# Shaping a minibinder for a transglycosylase SLT domain protein

Our target is a transglycosylase SLT domain-containing protein from Hyphomicrobiales, possibly just one domain of it. The site lies mostly on its C-terminal helices and loops, where nonpolar side chains sit among arginines and a lysine.

Target sequence: MIAEAVAREARKQGVPEDLALAVAKVESSFNPMARSSAGAVGVMQILPRTARSLGHRGSIRDLFRPEVNIRYGVAYLRQGFLEAGPRWAVLRYHGGPNTRIHGPRTQGYATKVLAFANLPADGWIERGTVQLAMADVATAARFVQQ

Starting binder: MSKEEREAQKALESFKKDVLKVLKKNGIKSVEDLINVKDEKRFQRAIAQLEELTWEYIKAGSGSAQADILMYLADVAKLLKELKKKQ

Backbone model:
């Protein structure tokens, strides 16, 4: 039911259905009541700030409604998709539009979404990404609180 | 759960076991114990060996397996940072 609404909205906006479905699955498992510690809301985990930039003028409570959430989530995904295709769309969706180079967590997220969407997902992860992931582990193990 | 998801989960569990093997070869009992390693050369050797292990799994893995492994490592970094904060 919610998955059908995601697919329908993706068709309406010209976003690949499987891509939008994969994002919704990874973000919330289609849970309209999901909320992250960072304030992301609903089926597609849209930030209220992002919804406002896409034209939302209603309340944050409105963003928990599946039809509202999905409309803005798909619109956000569409921006990246039109810019540089499905991989950029998902990188941008998770890591934001203001970073040219996304870190290992966002690259892992994008790889997972592309795999669920049955899009080419392997071959994108470079050795440098693995090096950075391990550097993050090493830094965390040596973390010194200021 | 799809066949690809099951295969990726299996690859992740295998990766976790091999991570422990690498750590034990360097005298480190667990992922959590990385925060307690005082010998810098031993620590850096373990990190380098884990990097090589990770790259071998990434080269061999499906997209789903690659994703699960990278996200696991990000979760490890988060865990270790939280444990260090409690020290």

The binder is a helical miniprotein of 87 residues, so any higher residue number belongs to the target, and every replacement is made in the binder. Nothing here is measured: the structures are computed, and every binding outcome is inferred from them. Each design is built on the running best and compared with it, and its replacements carry forward only if it takes that place.

## The central helices and the target's tail

The binder's Phe43 rests against the target's Ala138, Ala141 and Arg142, Leu73 meets Met134, and Leu80 covers Ala140 and Ala141. Does F43D+L73W+L80Y represent an improvement in binding?

No, it is a large predicted regression, with no reliable placement on the target. A new charge and bulkier rings may be incompatible with this close nonpolar fit, though we cannot separate their effects.

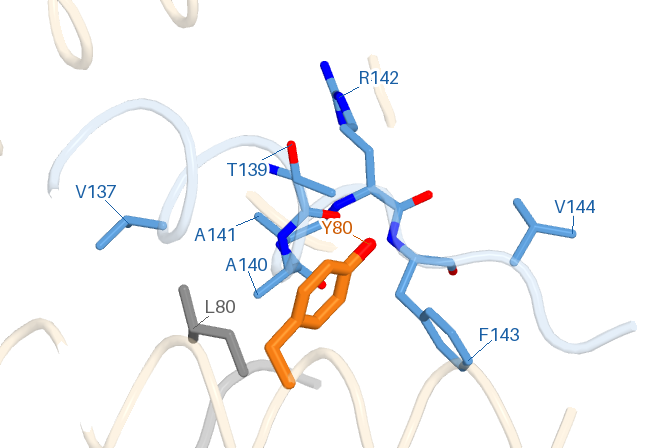
L80Y, laid onto the earlier design's pose, with the old side chain gray, the new one orange and target residues, including Ala140, Ala141 and Phe143, blue. Here and below, any dashes link polar atoms that lie close in one sampled model; only those that persist from model to model count as bonds in the text.

On the binder's fourth helix, Ala74 touches the target's Arg105. With A74S, would the binder hold on more firmly?

No, about as firmly as before, by prediction. Serine adds a hydrogen bond to Arg105, perhaps only repaying the cost of taking its hydroxyl out of water. The starting design remains the running best.

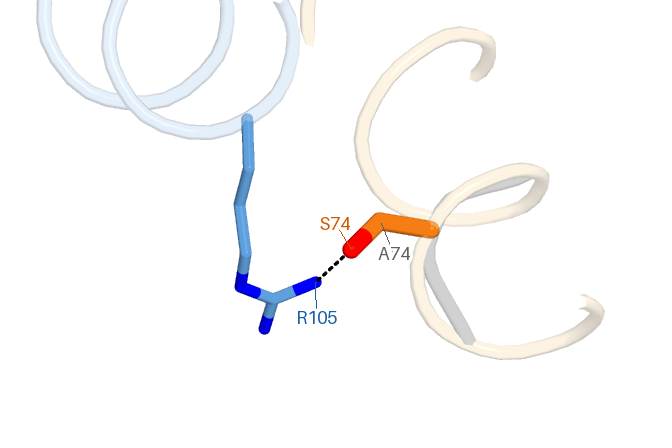
A74S beside the target's Arg105.

The binder's Ser64 grazes Ala115, Leu70 lies against Gly108 and Ile125, and Ala74 meets Arg105. Would S64L+L70I+A74S be expected to raise or lower binding?

Raise it, most likely, and this becomes the running best. Leu64 reaches the target's Lys112, Ala115 and Phe116, Ile70 fits among Pro104, Ile125, Thr129 and Val130, and Ser74 stays against Arg105. The backbone of the binder's Met71 also gains a hydrogen bond to Arg105. Since A74S alone is neutral, better nonpolar burial at 64 or 70 is a plausible explanation.

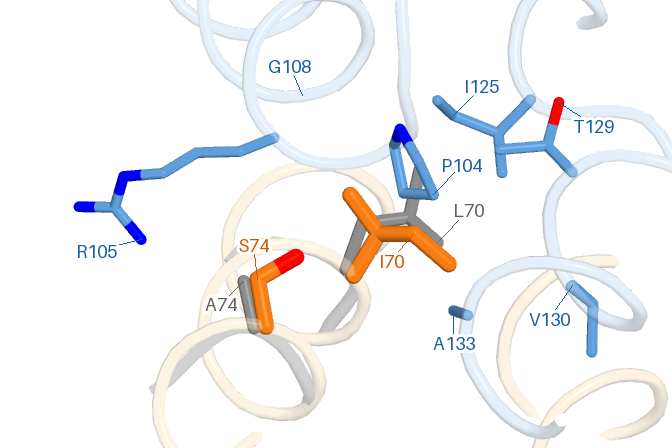
L70I and A74S with the target's Pro104, Arg105, Ile125 and Val130.

The binder's Trp55 spans Glu126, Arg127 and Val130, Ile70 occupies the niche just described, and Lys84 runs along Ala141, Arg142 and Phe143. Does binding survive W55L+I70L+K84Q intact?

No, it is predicted to weaken greatly. Leu55 loses Glu126, and Leu70 gives up Pro104 and Val130 while regaining Gly108. Gln84 hydrogen-bonds to the target backbone at Ala141 and Phe143, which apparently cannot offset the lost packing.

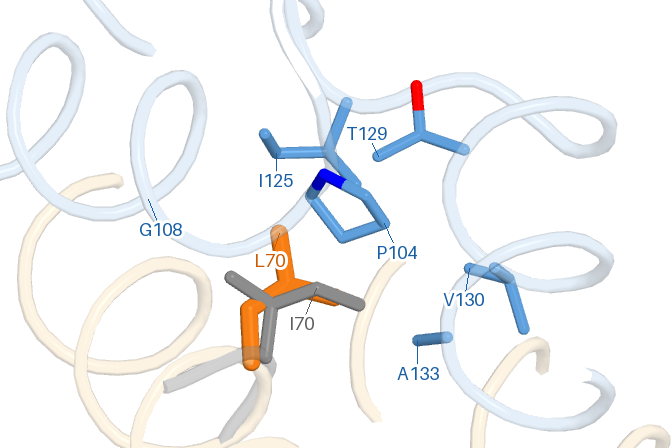
I70L among the target's Pro104, Gly108, Ile125 and Val130.

## Around the target's Arg105 and Gly108

The binder's Ala67 nestles against Gly108, Thr111 and Lys112, Asp75 forms a salt bridge with Arg105, and Ala77 touches Asp136 and Val137. Does A67G+D75L+A77Q help, hurt or do neither?

It hurts predicted binding. Gly67 hardly reaches the target and Leu75 makes no lasting contact, while Gln77 keeps alanine's partners. The missing salt bridge could contribute, as could glycine's tendency to loosen a helix.

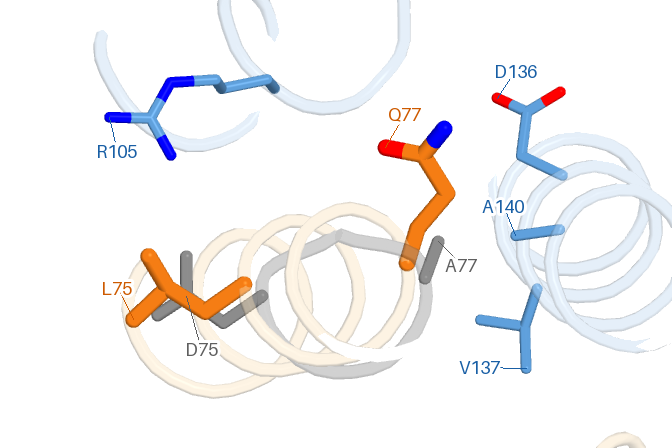
A77Q and D75L with the target's Arg105, Asp136 and Val137.

Recall the binder's Phe43 on Ala138, Ala141 and Arg142, and Ala67 beside Gly108; its Gln66 touches Ile125. What verdict would you give F43V+Q66K+A67V?

Strongly unfavourable: predicted binding falls, and no dependable complex emerges. Valine may be too small at 43 and too bulky at 67, and the new charge at 66 is another suspect.

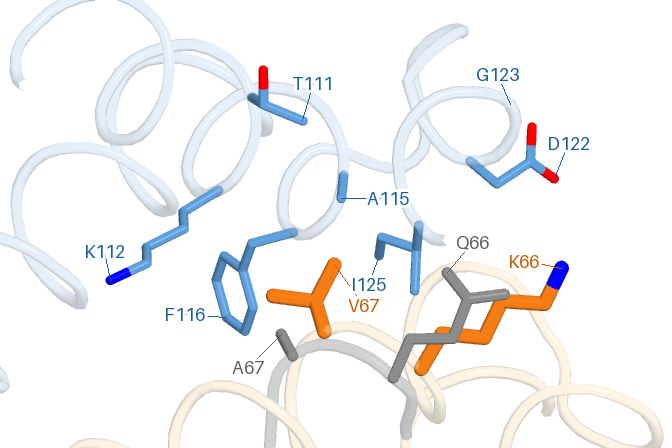
A67V and Q66K near the target's Thr111, Lys112, Asp122 and Ile125.

The binder's Met71 lies over Gly108 while its backbone bonds to Arg105. Is M71Q an improvement?

No, the computed regression is large. Gln71 has no stable contact, and the binder also loses Ile70's contact with Val130 and Asp75's salt bridge. Glycine leaves a shallow hollow on the target helix, which probably suits flexible, nonpolar methionine better than a similarly sized amide.

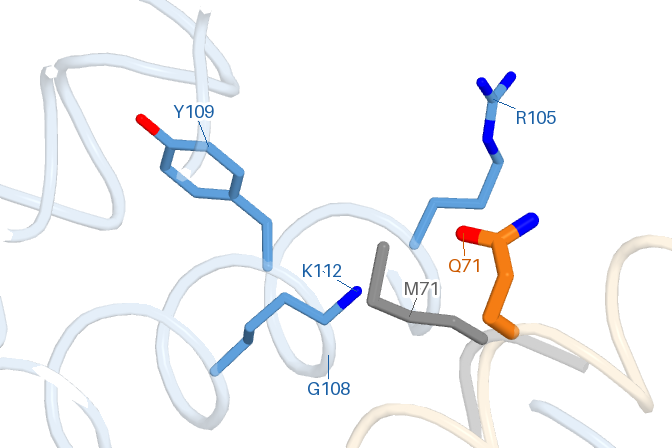
M71Q facing the target's Arg105, Gly108 and Tyr109.

## The flanks near the target's Phe116 and Arg127

On the binder's second helix, Ile35 skims Ala141 and Asn36 has no regular partner; on the third, Trp55 covers Glu126, Arg127 and Val130. Would I35A+N36K+W55S give a firmer hold?

No, a less firm one is expected. Ala35 gains contacts with Val144 and Gln145, and Lys36 brushes Gln145, but Ser55 only grazes Val130. The binder's Glu52 also loses its salt bridge to Arg127. Gains at the tail seem insufficient to replace the broad indole ring.

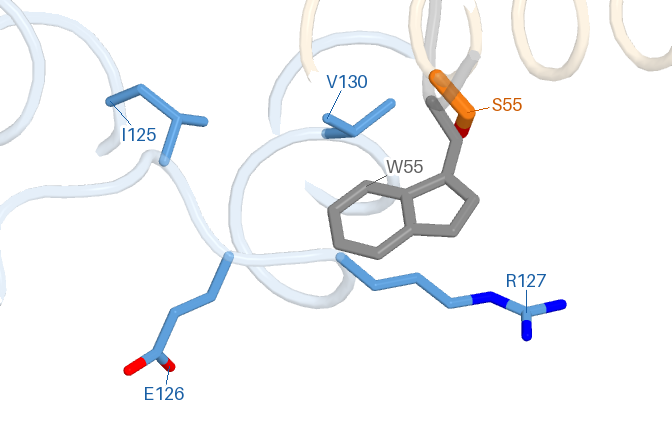
W55S beside the target's Glu126, Arg127 and Val130.

The binder's Glu40 pairs with Arg142, Leu64 leans on Lys112, Ala115 and Phe116, and Met71 covers Gly108. Should E40V+L64K+M71W raise or lower binding?

Lower it, and by a wide predicted margin. Trp71 contacts Arg105, Gly108 and Tyr109, but Val40 cannot form the salt bridge and Lys64 loses contact with Lys112. Making the binder more positive plausibly works against it on this basic surface.

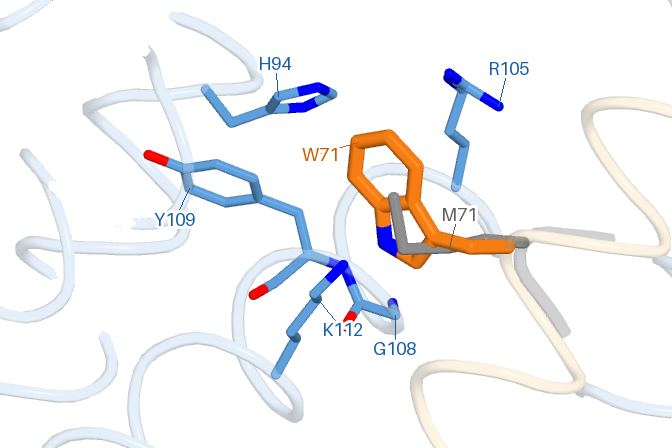
M71W with the target's Arg105, Gly108, Tyr109 and Lys112.

Early in the binder's fourth helix, Gln66 sits against the target's nonpolar Ile125. Does binding come through Q66L intact?

No, modelled binding weakens sharply. Leucine still touches Ile125, so the contacts do not explain the result. Glutamine's polar tip may simply suit the neighbouring target loop better.

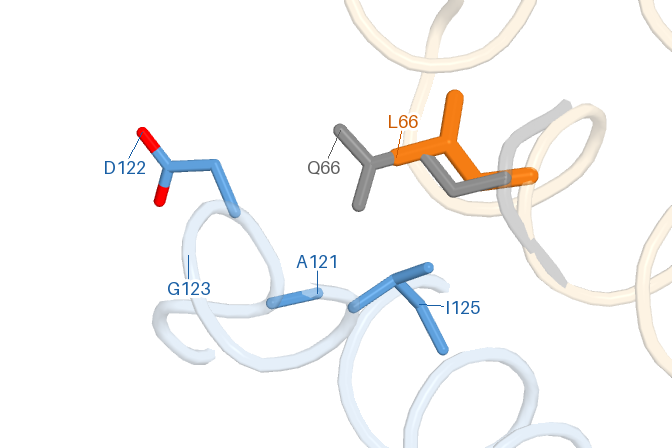
Q66L near the target's Ala121, Asp122, Gly123 and Ile125.

The binder's Ile47 contacts Met134 and Ala138, Leu64 covers the Phe116 patch, and Leu79 has no consistent target contact. Is I47M+L64R+L79F helpful, harmful or neutral?

Harmful, by prediction. Met47 keeps only Ala138, Arg64 keeps only Ala115, and Phe79 remains unengaged. The binder also loses Glu5's contact with Phe116 and Asp68's salt bridge to Lys112. A positive charge at 64 again looks unsuitable, though neither design isolates it.

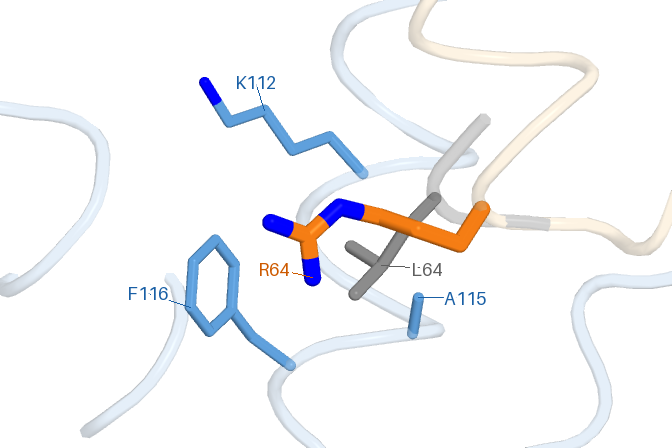
L64R against the target's Lys112, Ala115 and Phe116.

## From the target's Ile125 to its tail

In the middle of the interface, the binder's Leu73 presses against Ala133 and Met134. What is your verdict on L73D?

Very unfavourable: computed binding drops, and the binder finds no convincing position. Burying a carboxylate against nonpolar side chains probably strips away its water without offering a partner in return.

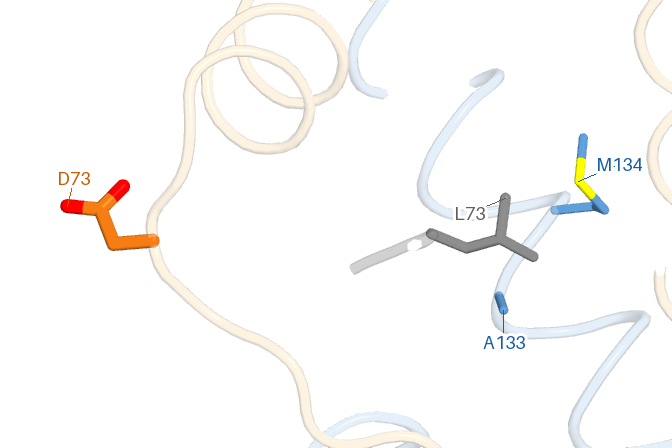
L73D, laid onto the earlier design's pose, beside the target's Ala133 and Met134.

The binder's Trp55 rests on Glu126, Arg127 and Val130, Gln66 on Ile125, and Lys85 on Phe143. Does W55E+Q66F+K85Y improve binding?

No, it brings a large predicted regression. Glu55 keeps Val130 and hydrogen-bonds to Gln131, Phe66 adds Thr111 and Thr129, and Tyr85 adds Gln145. Yet position 55 leaves Glu126 and Arg127, and Glu52's salt bridge disappears. Those losses, or the removal of Gln66, may outweigh the additions.

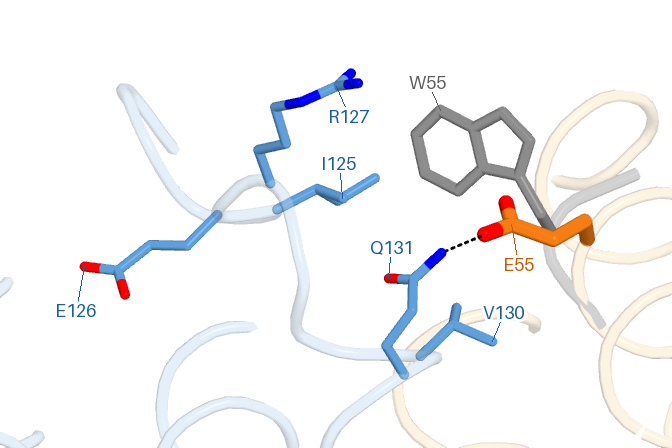
W55E with the target's Glu126, Arg127, Val130 and Gln131.

Near the binder's C-terminus, Lys81 lies against the target's Phe143. With K81A, would the hold be firmer?

Yes, it is predicted to be firmer, and this becomes the running best. Ala81 only brushes Ala140 and Gln145, while the binder's Lys84 shifts from Phe143 to Val144. The contacts offer no clear reason; alanine may steady the helix, or shedding a positive charge may suit the basic site.

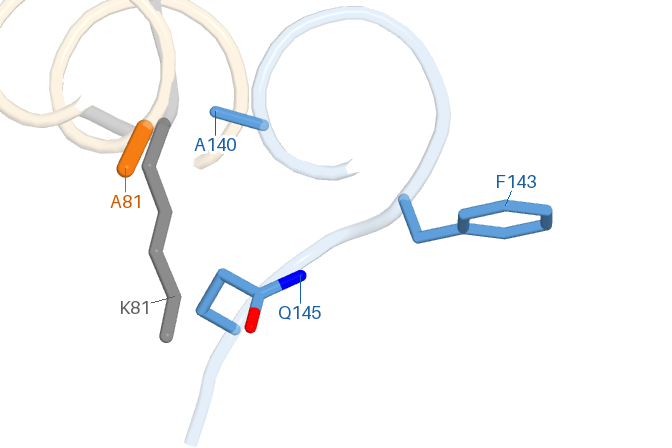
K81A near the target's Ala140, Phe143 and Gln145.

## The target's Lys112 and the Ala121 loop

The binder's Gly63 lightly touches Thr111, Ala121 and Asp122, Gln66 now skims the loop from Ala121 to Ile125, and Ala77 meets Asp136 and Val137. Would you expect G63Q+Q66L+A77V to raise or lower binding?

Lower it greatly, according to the prediction. Gln63 hydrogen-bonds to the target backbone at Thr111, Leu119 and Ala121, Leu66 meets Ile125, and Val77 keeps alanine's partners. Meanwhile the binder's Ala67, Ile70 and Leu73 lose Gly108, Val130 and Ala133, respectively. Q66L, damaging alone, is a likely contributor.

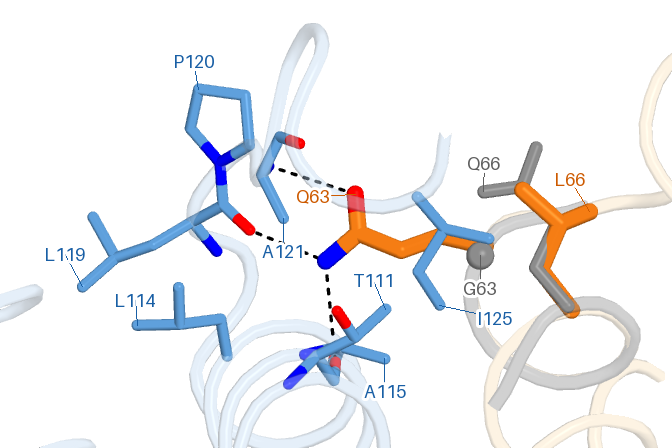
G63Q and Q66L with the target's Thr111, Leu119, Ala121 and Ile125.

The binder's Asp68 forms a salt bridge with the target's Lys112. Does binding survive D68N intact?

Yes, predicted binding is essentially intact, although Asn68 scarcely reaches Lys112. An ion pair competing with water may be worth little here. The running best keeps Asp68.

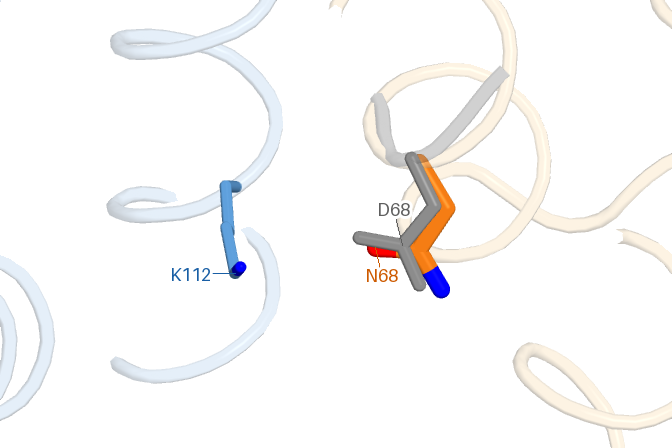
D68N beside the target's Lys112.

Near the start of the binder's fourth helix, Gly63 makes only glancing contact with Thr111, Ala121 and Asp122. Does G63P help, hurt or leave binding alone?

It helps predicted binding, and the replacement is kept. Pro63 settles against Ala121 and Asp122. Proline is often well tolerated in a helix's first turn, and it may stiffen the backbone here while its ring fills space beside the loop.

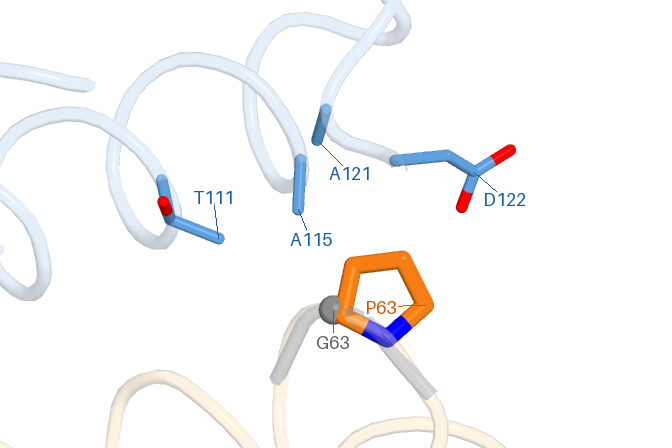
G63P with the target's Thr111, Ala115, Ala121 and Asp122.

## The whole interface

The overall best design carries G63P+S64L+L70I+A74S+K81A. It is predicted to bind far better than the start, and its interface is modelled with confidence.

Final sequence: MSKEEREAQKALESFKKDVLKVLKKNGIKSVEDLINVKDEKRFQRAIAQLEELTWEYIKAGSPLAQADIIMYLSDVAKLLAELKKKQ

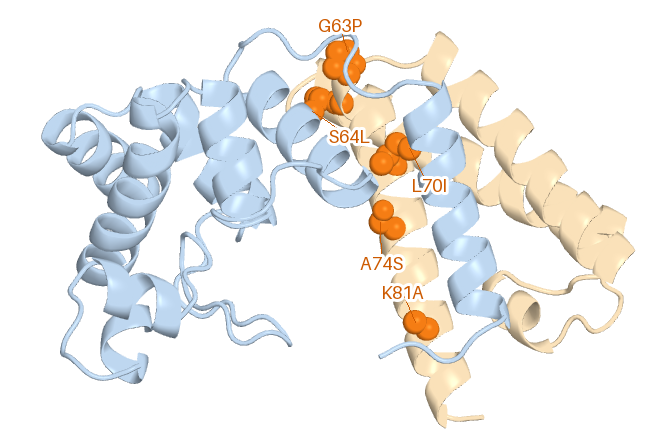
The final complex, with the target pale blue, the binder pale orange and side chains that differ from the start as orange spheres.

What, then, does this target want? The predictions favour a closely fitted nonpolar face, with the binder's Met71 over the target's Gly108 and Leu73 against Ala133 and Met134. Single replacements also support glutamine at 66, proline at 63 and alanine at 81.

Evidence from combined replacements is less direct. It favours the binder's Phe43 and Leu80 on the target's alanine-rich stretch, Trp55 across Glu126 and Arg127, Leu64 by Phe116, a small alanine at 67, and Ile70 between Pro104 and Val130. Acidic binder residues at 40, 52 and 75 complement the target's Arg142, Arg127 and Arg105, whereas the charge at 68 appears dispensable.

The predictions argue against an amide at 71, a charge at 73 and leucine at 66, and more tentatively against a positive charge at 64 or the loss of the rings at 43 and 55. They favour preserving the central fit over adding peripheral contacts at its expense.